The target is a GGDEF domain-containing protein from Holdemanella, and the sequence used here may cover only one domain of it. Its site is a largely hydrophobic surface of strands flanked by helices, with charged residues around the rim.

Target sequence: MTGISNRRSREKMIERVLNNKVSGMMCLVDCDKFKSINDTYGYMAVDEVIVAIAHTLQKSCRDKDVAMRLGGDEFALFIPGVTERKCANAFFKRLFENLKQIQIESIKDHPIIMSLGLAFMMEKKN

Starting design, an 85-residue minibinder: MADIEITKTQNGDDVVYIVKDKDGGKALIVKKIKSEDPDILEYEVSLLEEDEDEEDVIDKILVPVTNPEFIYKMIDFVANLVFMQ

The predicted pose of the binder on its target:
Amino acid sequence: MTGISNRRSREKMIERVLNNKVSGMMCLVDCDKFKSINDTYGYMAVDEVIVAIAHTLQKSCRDKDVAMRLGGDEFALFIPGVTERKCANAFFKRLFENLKQIQIESIKDHPIIMSLGLAFMMEKKN
Amino acid sequence: MADIEITKTQNGDDVVYIVKDKDGGKALIVKKIKSEDPDILEYEVSLLEEDEDEEDVIDKILVPVTNPEFIYKMIDFVANLVFMQ
């Protein structure tokens, strides 16, 4: 019940965000040169990278926050109801530091470089 | 997805992206602004409507100084939110 209910609630929140029905912060995240990792280490290493990113995003989430995989190495994290600039800067820095700490033993000789961006999503009034 | 055209102008530290909606009359002005954090690049996003002479600030984008090119992904995201309405 917990896993299925959380998935449906997450999907509804995503629809509201995309339709401008809720405000908050949206972070987009990806792995630099992701194709190069697959070409050099194979898809097993790629799977480890994807899992590590997902776990890091989940650890950065509170109950109301929504983490999602957009496809490939692209992820999003939505923090509803937070639109203040000071909160955005602090969260951005904290998340970026957490992402920089990702280490994968099978590719430890090639550091994993993560990138992110943050923008606000404002509820459309009409 | 919006069909957009991005023009970058840079004069020293002054960086501006002009983002045009090819299918409409809207444009985004994405201007680099001073950041209080040396690890973060900050951009102010303004919307210029077709019938307007002045833009309105509508958003802010943050990207890391270690990958300034991530701004293009953020521009695409914001442009789709704004132009697809």

All structures and outcomes here are predicted by modelling, and none has been checked by experiment.

At the start, the binder's fifth strand runs along target Leu118 and Phe120, with binder Leu62 and Pro64 against target Phe92. The binder's helix lays Phe70, Met74 and Phe77 across the target's sheet around Leu28. Mutations are always in the binder, and each mutant is made from and compared with the template, the best design up to that point.

The p.Lys60Asp/p.Phe70Glu mutant seems, in the model, to diminish affinity greatly. On the strand, Asp60 turns a like-charge encounter with target Arg85 into a salt bridge and forms a backbone hydrogen bond with target Phe120. On the helix, Glu70 gives up phenylalanine's packing on target Leu28 and Gly117 and puts a negative charge beside target Asp30. The helix change looks the less favorable, but the pair does not separate them.

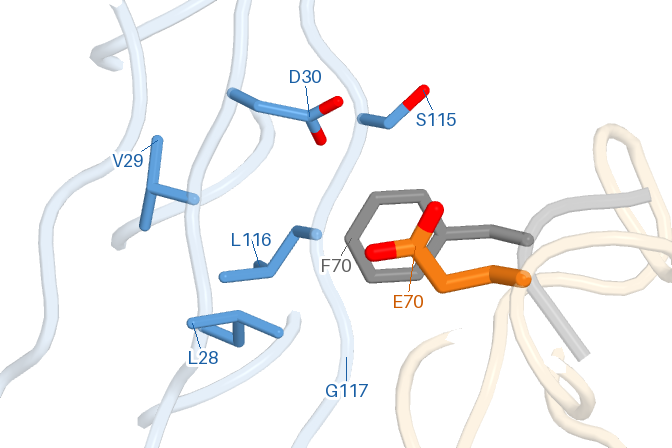
Binder p.Phe70Glu near target Leu28, Asp30 and Ser115 to Gly117, with the old side chain gray, the new one orange and target residues blue. The close-ups each come from a single predicted structure, whose polar contacts are dashed; the text goes by what most predictions agree on, which may be fewer bonds.

The p.Pro64Ser/p.Met74Phe variant has been scored against the template, and its predicted binding is judged far worse. Ser64 keeps target Phe92 but loses Phe96, and its backbone pairs with target Leu118 as the pose shifts. Phe74 touches the same target residues as methionine, Leu28 and Gly117 to Ala119, though a rigid ring may fit them less easily.

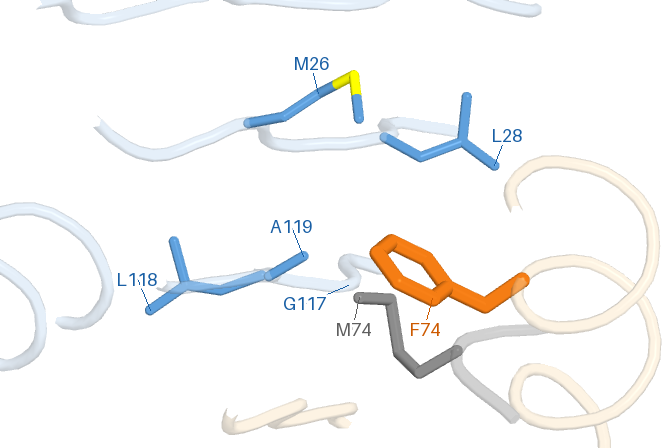
Binder p.Met74Phe with target Met26, Leu28 and Gly117 to Ala119.

The binder carrying p.Asp59Asn/p.Met74Phe is predicted to underperform the template by a wide margin. Asn59 preserves the hydrogen bond to the backbone of target Phe120 but packs on Ala119 instead. Phe74 again keeps its neighbors, while binder Leu62 loses target Ala88 and Asn89. Two large losses sharing Phe74 cast suspicion on the ring, although neither tests it alone.

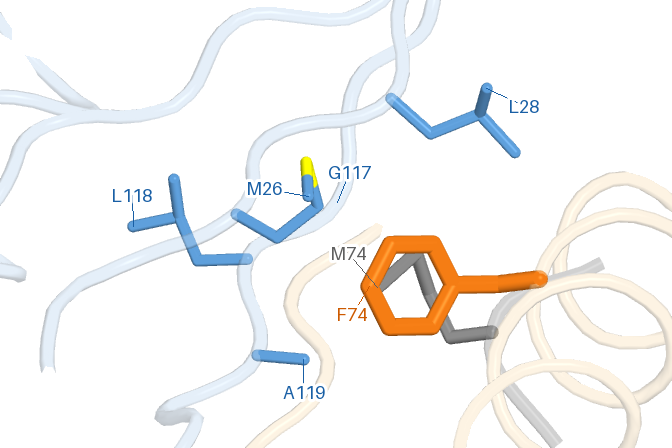
Binder p.Met74Phe beside target Leu28, Gly117, Leu118 and Ala119.

The p.Asp59Ala/p.Lys60Glu mutant seems to enhance predicted affinity. Ala59 trades aspartate's contacts with target Phe120 for packing on Met121. Glu60 forms a salt bridge with target Arg85, where lysine brought a like charge, and pairs its backbone with Phe120. Binder Glu42 also reaches Arg85. Closer strand pairing may contribute, though neither mutation can be credited separately. This mutant becomes the template.

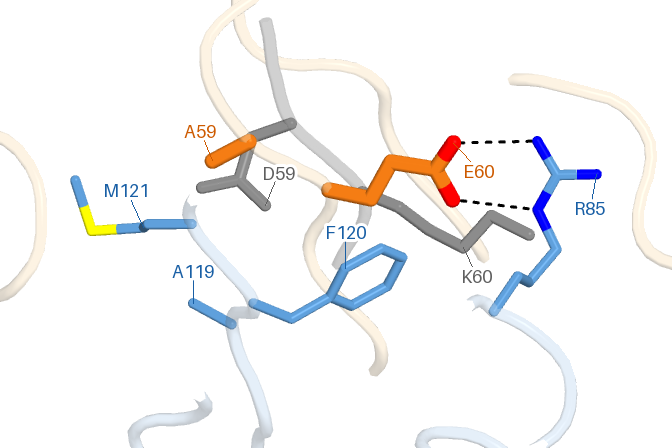
Binder p.Lys60Glu and p.Asp59Ala with target Arg85, Ala119, Phe120 and Met121.

The p.Ile40Lys/p.Met74Arg variant is judged a far worse binder in the prediction. In the template, Ile40 rests on target Asn89, Phe92 and Lys93, and Met74 covers the hydrophobic patch at target Leu28. The model cannot place the mutant reliably, so its contacts are unknown. Burying arginine on that patch would plausibly be costly, as might placing lysine near Lys93.

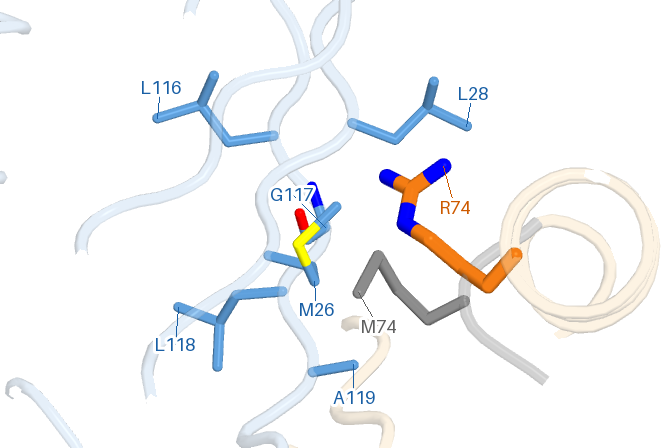
Binder p.Met74Arg with target Met26, Leu28 and Leu116 to Ala119.

With p.Phe77Val/p.Gln85Leu, the binder roughly matches the template in predicted binding. Val77 retains the ring's contacts with target Met13, Met26 and Leu28, and Leu85, in the terminal loop, meets target Leu18 as glutamine does. A smaller hydrophobic residue appears adequate at position 77. The template is kept.

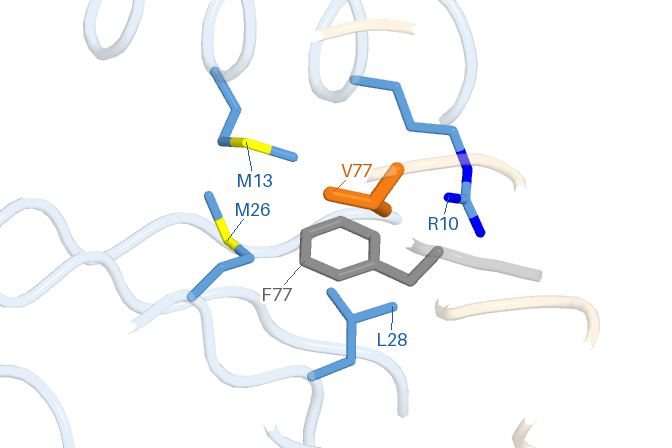
Binder p.Phe77Val with target Arg10, Met13, Met26 and Leu28.

The p.Glu42Tyr/p.Val63Phe mutant seems to lower modelled affinity. Tyr42, on the fourth strand, keeps the hydrogen bond to target Asn89 but replaces the salt bridge to Arg85 with packing. Phe63, like valine, only grazes target Phe92, Leu116 and Gly117. The lost charge pair may matter, and the extra bulk brings no evident return.

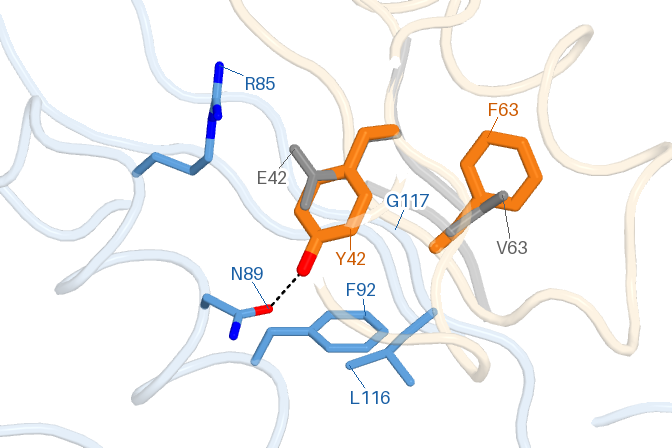
Binder p.Glu42Tyr and p.Val63Phe with target Arg85, Asn89, Phe92, Leu116 and Gly117.

Set against the template, p.Ile40Asp/p.Asp56Trp is judged about equivalent in computed binding. Asp40 leaves its packing around target Phe92 for a salt bridge with Arg85. Trp56 spreads over target Lys21 to Ser23 and Met121 to Glu123, where aspartate has no lasting contact. The pose shifts and the salt bridges of binder Asp37 and Glu42 with Lys93 and Arg85 disappear, so gains and losses may cancel. Neither mutation is retained.

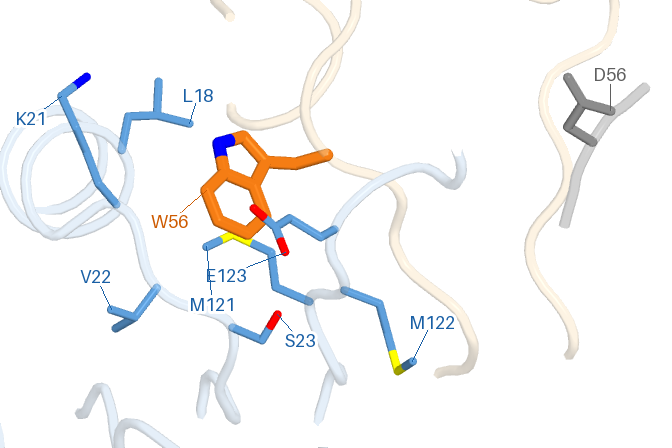
Binder p.Asp56Trp with target Lys21 to Ser23 and Met121 to Glu123, the old binder laid onto the new pose.

The binder carrying p.Leu62Tyr/p.Pro64His is predicted to outperform the template. Tyr62 keeps leucine's packing on target Asn89, Phe92 and Leu118 and its backbone bond to Leu118, and adds Ala88. His64 still packs on target Phe92 and Phe96 and gains a backbone hydrogen bond with Leu116. Proline lacks an amide hydrogen, so replacing it may extend the strand pairing, while both rings suit this aromatic patch. The pair is carried forward as the new template.

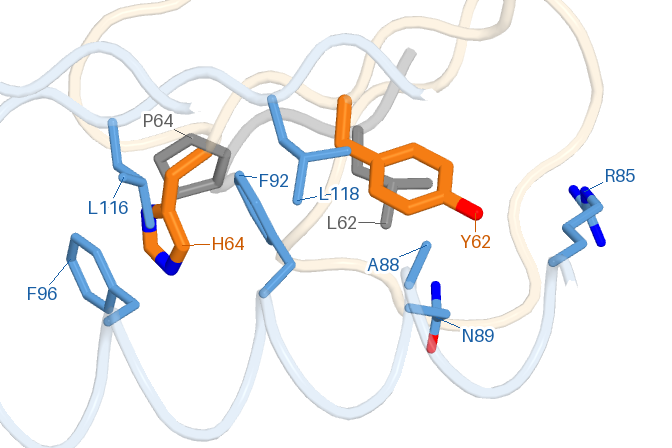
Binder p.Leu62Tyr and p.Pro64His with target Ala88, Asn89, Phe92, Phe96, Leu116 and Leu118.

The p.Phe70Met/p.Asn80Asp mutant seems to weaken predicted binding. Met70 keeps most of the ring's contacts but loses target Asp30. Asp80, further along the helix, gains a salt bridge with target Arg10 and packing on Ile14, where asparagine has no stable partner. However, the pose shifts, and binder Glu60 takes over from Ile58 in pairing with target Met122. This slip along the strand may outweigh the new contacts.

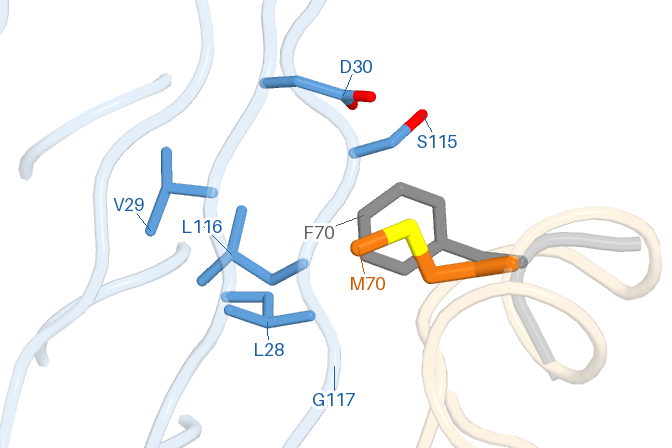
Binder p.Phe70Met with target Leu28, Asp30 and Ser115 to Gly117.

The p.His64Ile/p.Phe70Ser variant has been scored against the template, and its modelled binding is judged far worse. Ser70 barely reaches target Ser115, leaving the rest of the ring's footprint uncovered. Ile64 loses target Phe96 and pairs with Leu118 instead of Leu116, while binder Tyr62 moves to target Phe120. The strand has slid by two residues, and either mutation could be responsible.

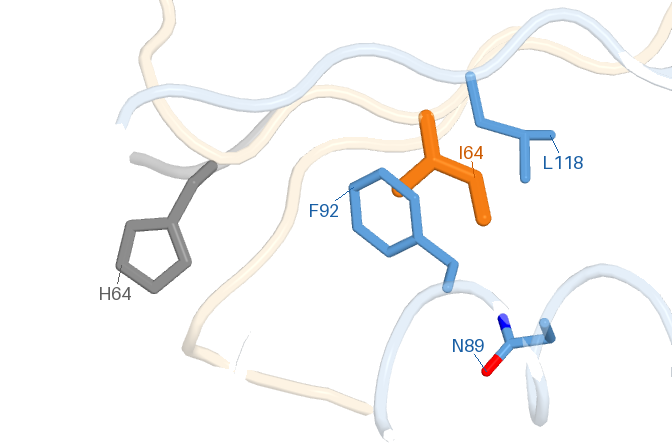
Binder p.His64Ile with target Asn89, Phe92 and Leu118, the old binder laid onto the new pose.

With p.Met1Tyr/p.Ile40Trp, the binder is expected to bind less well than the template. At the N-terminus, methionine only brushes target Arg7, whereas Tyr1 packs on and hydrogen-bonds to Arg10. Trp40 leaves target Phe92 and Lys93 for Arg85, Leu116 and Leu118, and binder Asp37 switches its salt bridge from Lys93 to Arg85. The indole may be too bulky for isoleucine's place.

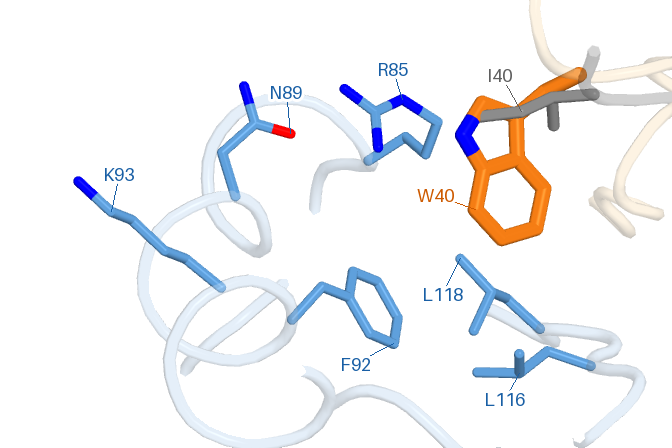
Binder p.Ile40Trp with target Arg85, Phe92, Lys93, Leu116 and Leu118.

The p.Glu60Arg/p.Gln85Asn mutant seems to leave predicted affinity intact. Arg60 replaces the salt bridge to target Arg85 with a like-charge contact, yet still packs on it and keeps the backbone bond to target Phe120. Asn85 rests on target Leu18 as before. Charge at position 60 thus appears less important than the salt bridge would suggest. The template is unchanged.

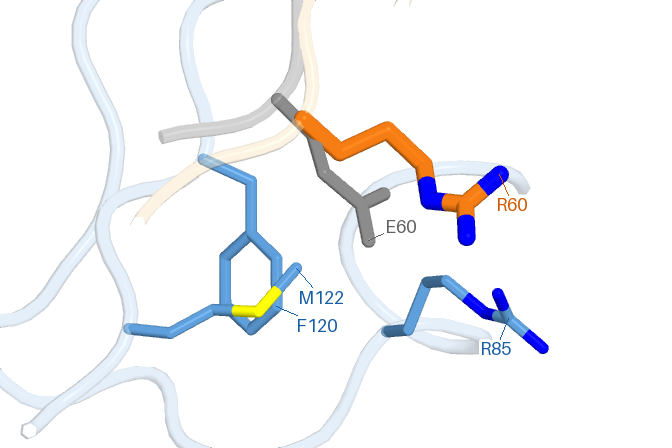
Binder p.Glu60Arg with target Arg85, Phe120 and Met122.

The p.Glu60Asp/p.Tyr62Lys variant is judged worse than the template in computed binding. Asp60 loses target Arg85 and pairs with Met122 instead of Phe120. Lys62 leaves tyrosine's seat among target Ala88, Asn89, Phe92 and Leu118 for Phe120 and Met122. The strand is again out of register, perhaps because a charged side chain suits that mostly hydrophobic seat poorly.

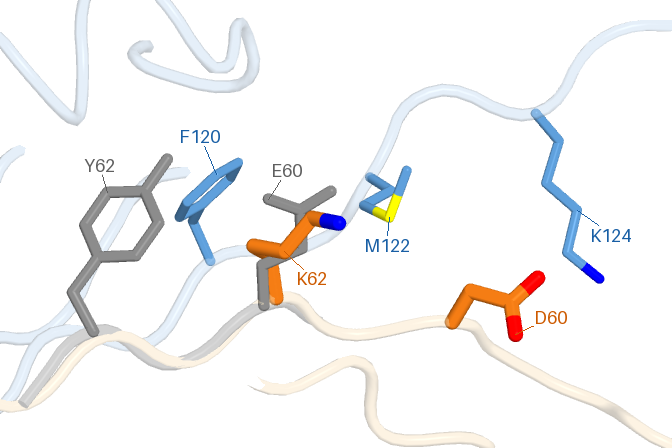
Binder p.Tyr62Lys and p.Glu60Asp with target Phe120, Met122 and Lys124, the old binder laid onto the new pose.

The binder carrying p.Phe70Met/p.Leu81Phe falls far short of the template in predicted binding. Here Met70 keeps only target Ser115 and Leu116. Phe81, late in the helix, retains target Leu18 but exchanges Ile14 for Val17 and Met121. The pose shifts and binder Tyr62 pairs with target Phe120, a slip resembling that of the earlier Met70 mutant.

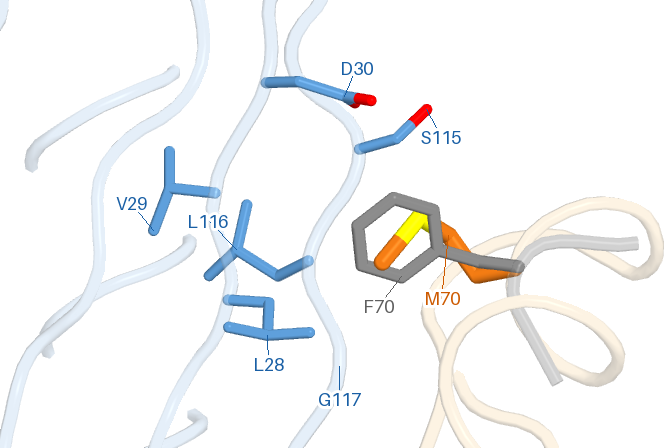
Binder p.Phe70Met beside target Leu28, Asp30, Ser115 and Leu116.

The p.His64Tyr/p.Phe70His mutant seems to reduce modelled affinity sharply. His70 hydrogen-bonds to target Asp30 and keeps Ser115, but loses Leu28, Leu116 and Gly117. In the shifted pose, Tyr64 leaves target Phe96, hydrogen-bonds to Arg85 and pairs with Leu118 instead of Leu116. The new polar contacts apparently do not compensate for the displaced strand and lost packing.

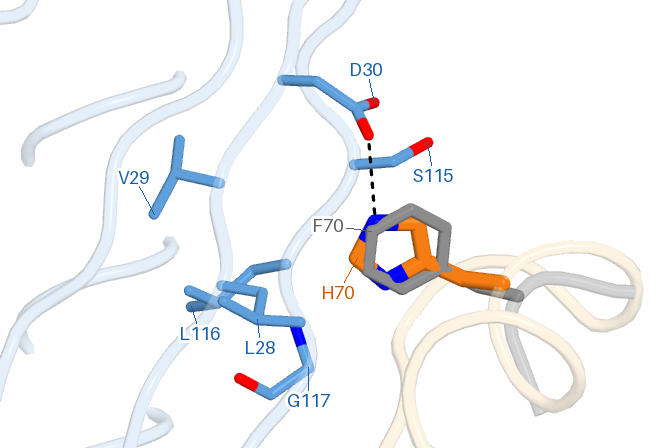
Binder p.Phe70His with target Leu28, Asp30 and Ser115 to Gly117.

Scored against the template, p.Ile40Val/p.Phe70Glu is judged about equivalent in predicted binding. Val40 keeps target Phe92 but not Lys93. Glu70 packs only on target Ser115 and sits near the like-charged Asp30, and binder His64 loses its backbone bond to target Leu116. The contacts do not explain this tolerance, which cautions against blaming Glu70 alone for the first mutant's outcome. The template stays.

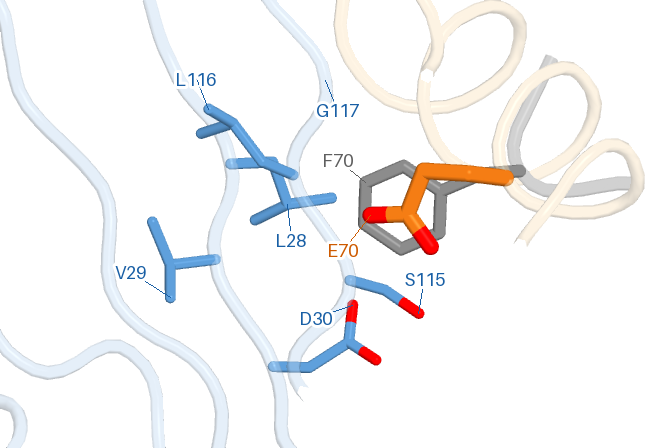
Binder p.Phe70Glu beside target Leu28, Asp30 and Ser115 to Gly117.

With p.Met1Gln/p.Ile40Met, the binder is predicted to perform about as well as the template. Gln1 gives up a marginal contact with target Arg7, and Met40 keeps target Phe92 while losing Lys93. Both positions seem to accept modest changes, and neither mutation is adopted.

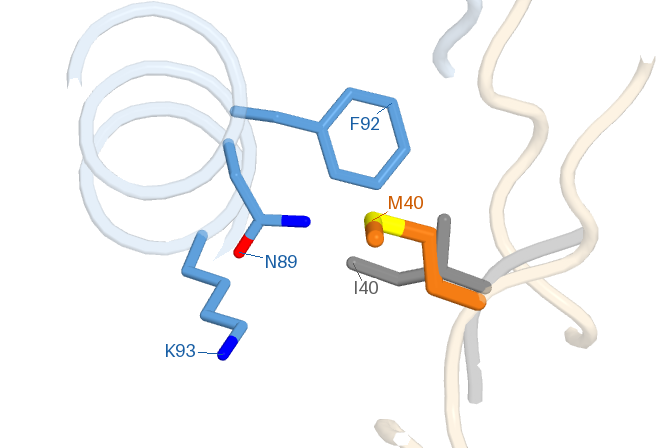
Binder p.Ile40Met with target Asn89, Phe92 and Lys93.

The best design overall is therefore p.Asp59Ala/p.Lys60Glu/p.Leu62Tyr/p.Pro64His. It is predicted to bind far better than the starting design, with a confidently modelled interface.

Final sequence: MADIEITKTQNGDDVVYIVKDKDGGKALIVKKIKSEDPDILEYEVSLLEEDEDEEDVIAEIYVHVTNPEFIYKMIDFVANLVFMQ

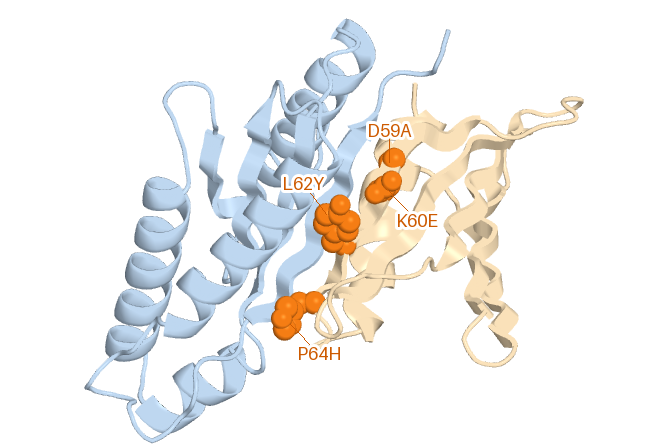
The whole final complex, with the target pale blue, the binder pale orange and side chains that differ from the start as orange spheres.

For this target, the predictions favor a binder strand held in register, with positions 58, 60, 62 and 64 pairing through their backbones with target Met122, Phe120, Leu118 and Leu116. The preferred combination has a small Ala59 against target Met121, and Tyr62 and His64 on the patch around target Phe92 and Phe96. Position 60 accepts glutamate or arginine, while the acidic binder residues Asp37 and Glu42 complement target Lys93 and Arg85.

On the helix, the predictions favor flexible, hydrophobic Met74 over target Leu28 and Gly117 to Ala119, with hydrophobic residues at 77 and 81 and Lys73 facing target Asp30 and Glu74. Phenylalanine is the safest choice at 70, although one glutamate mutant is tolerated. Binder positions 1, 40 and 85 allow some variety. The changes to avoid, each seen only alongside another mutation, are a ring or positive charge at 74, lysine at 62, tryptophan at 40, and any that slide the strand out of register, even when they add contacts elsewhere.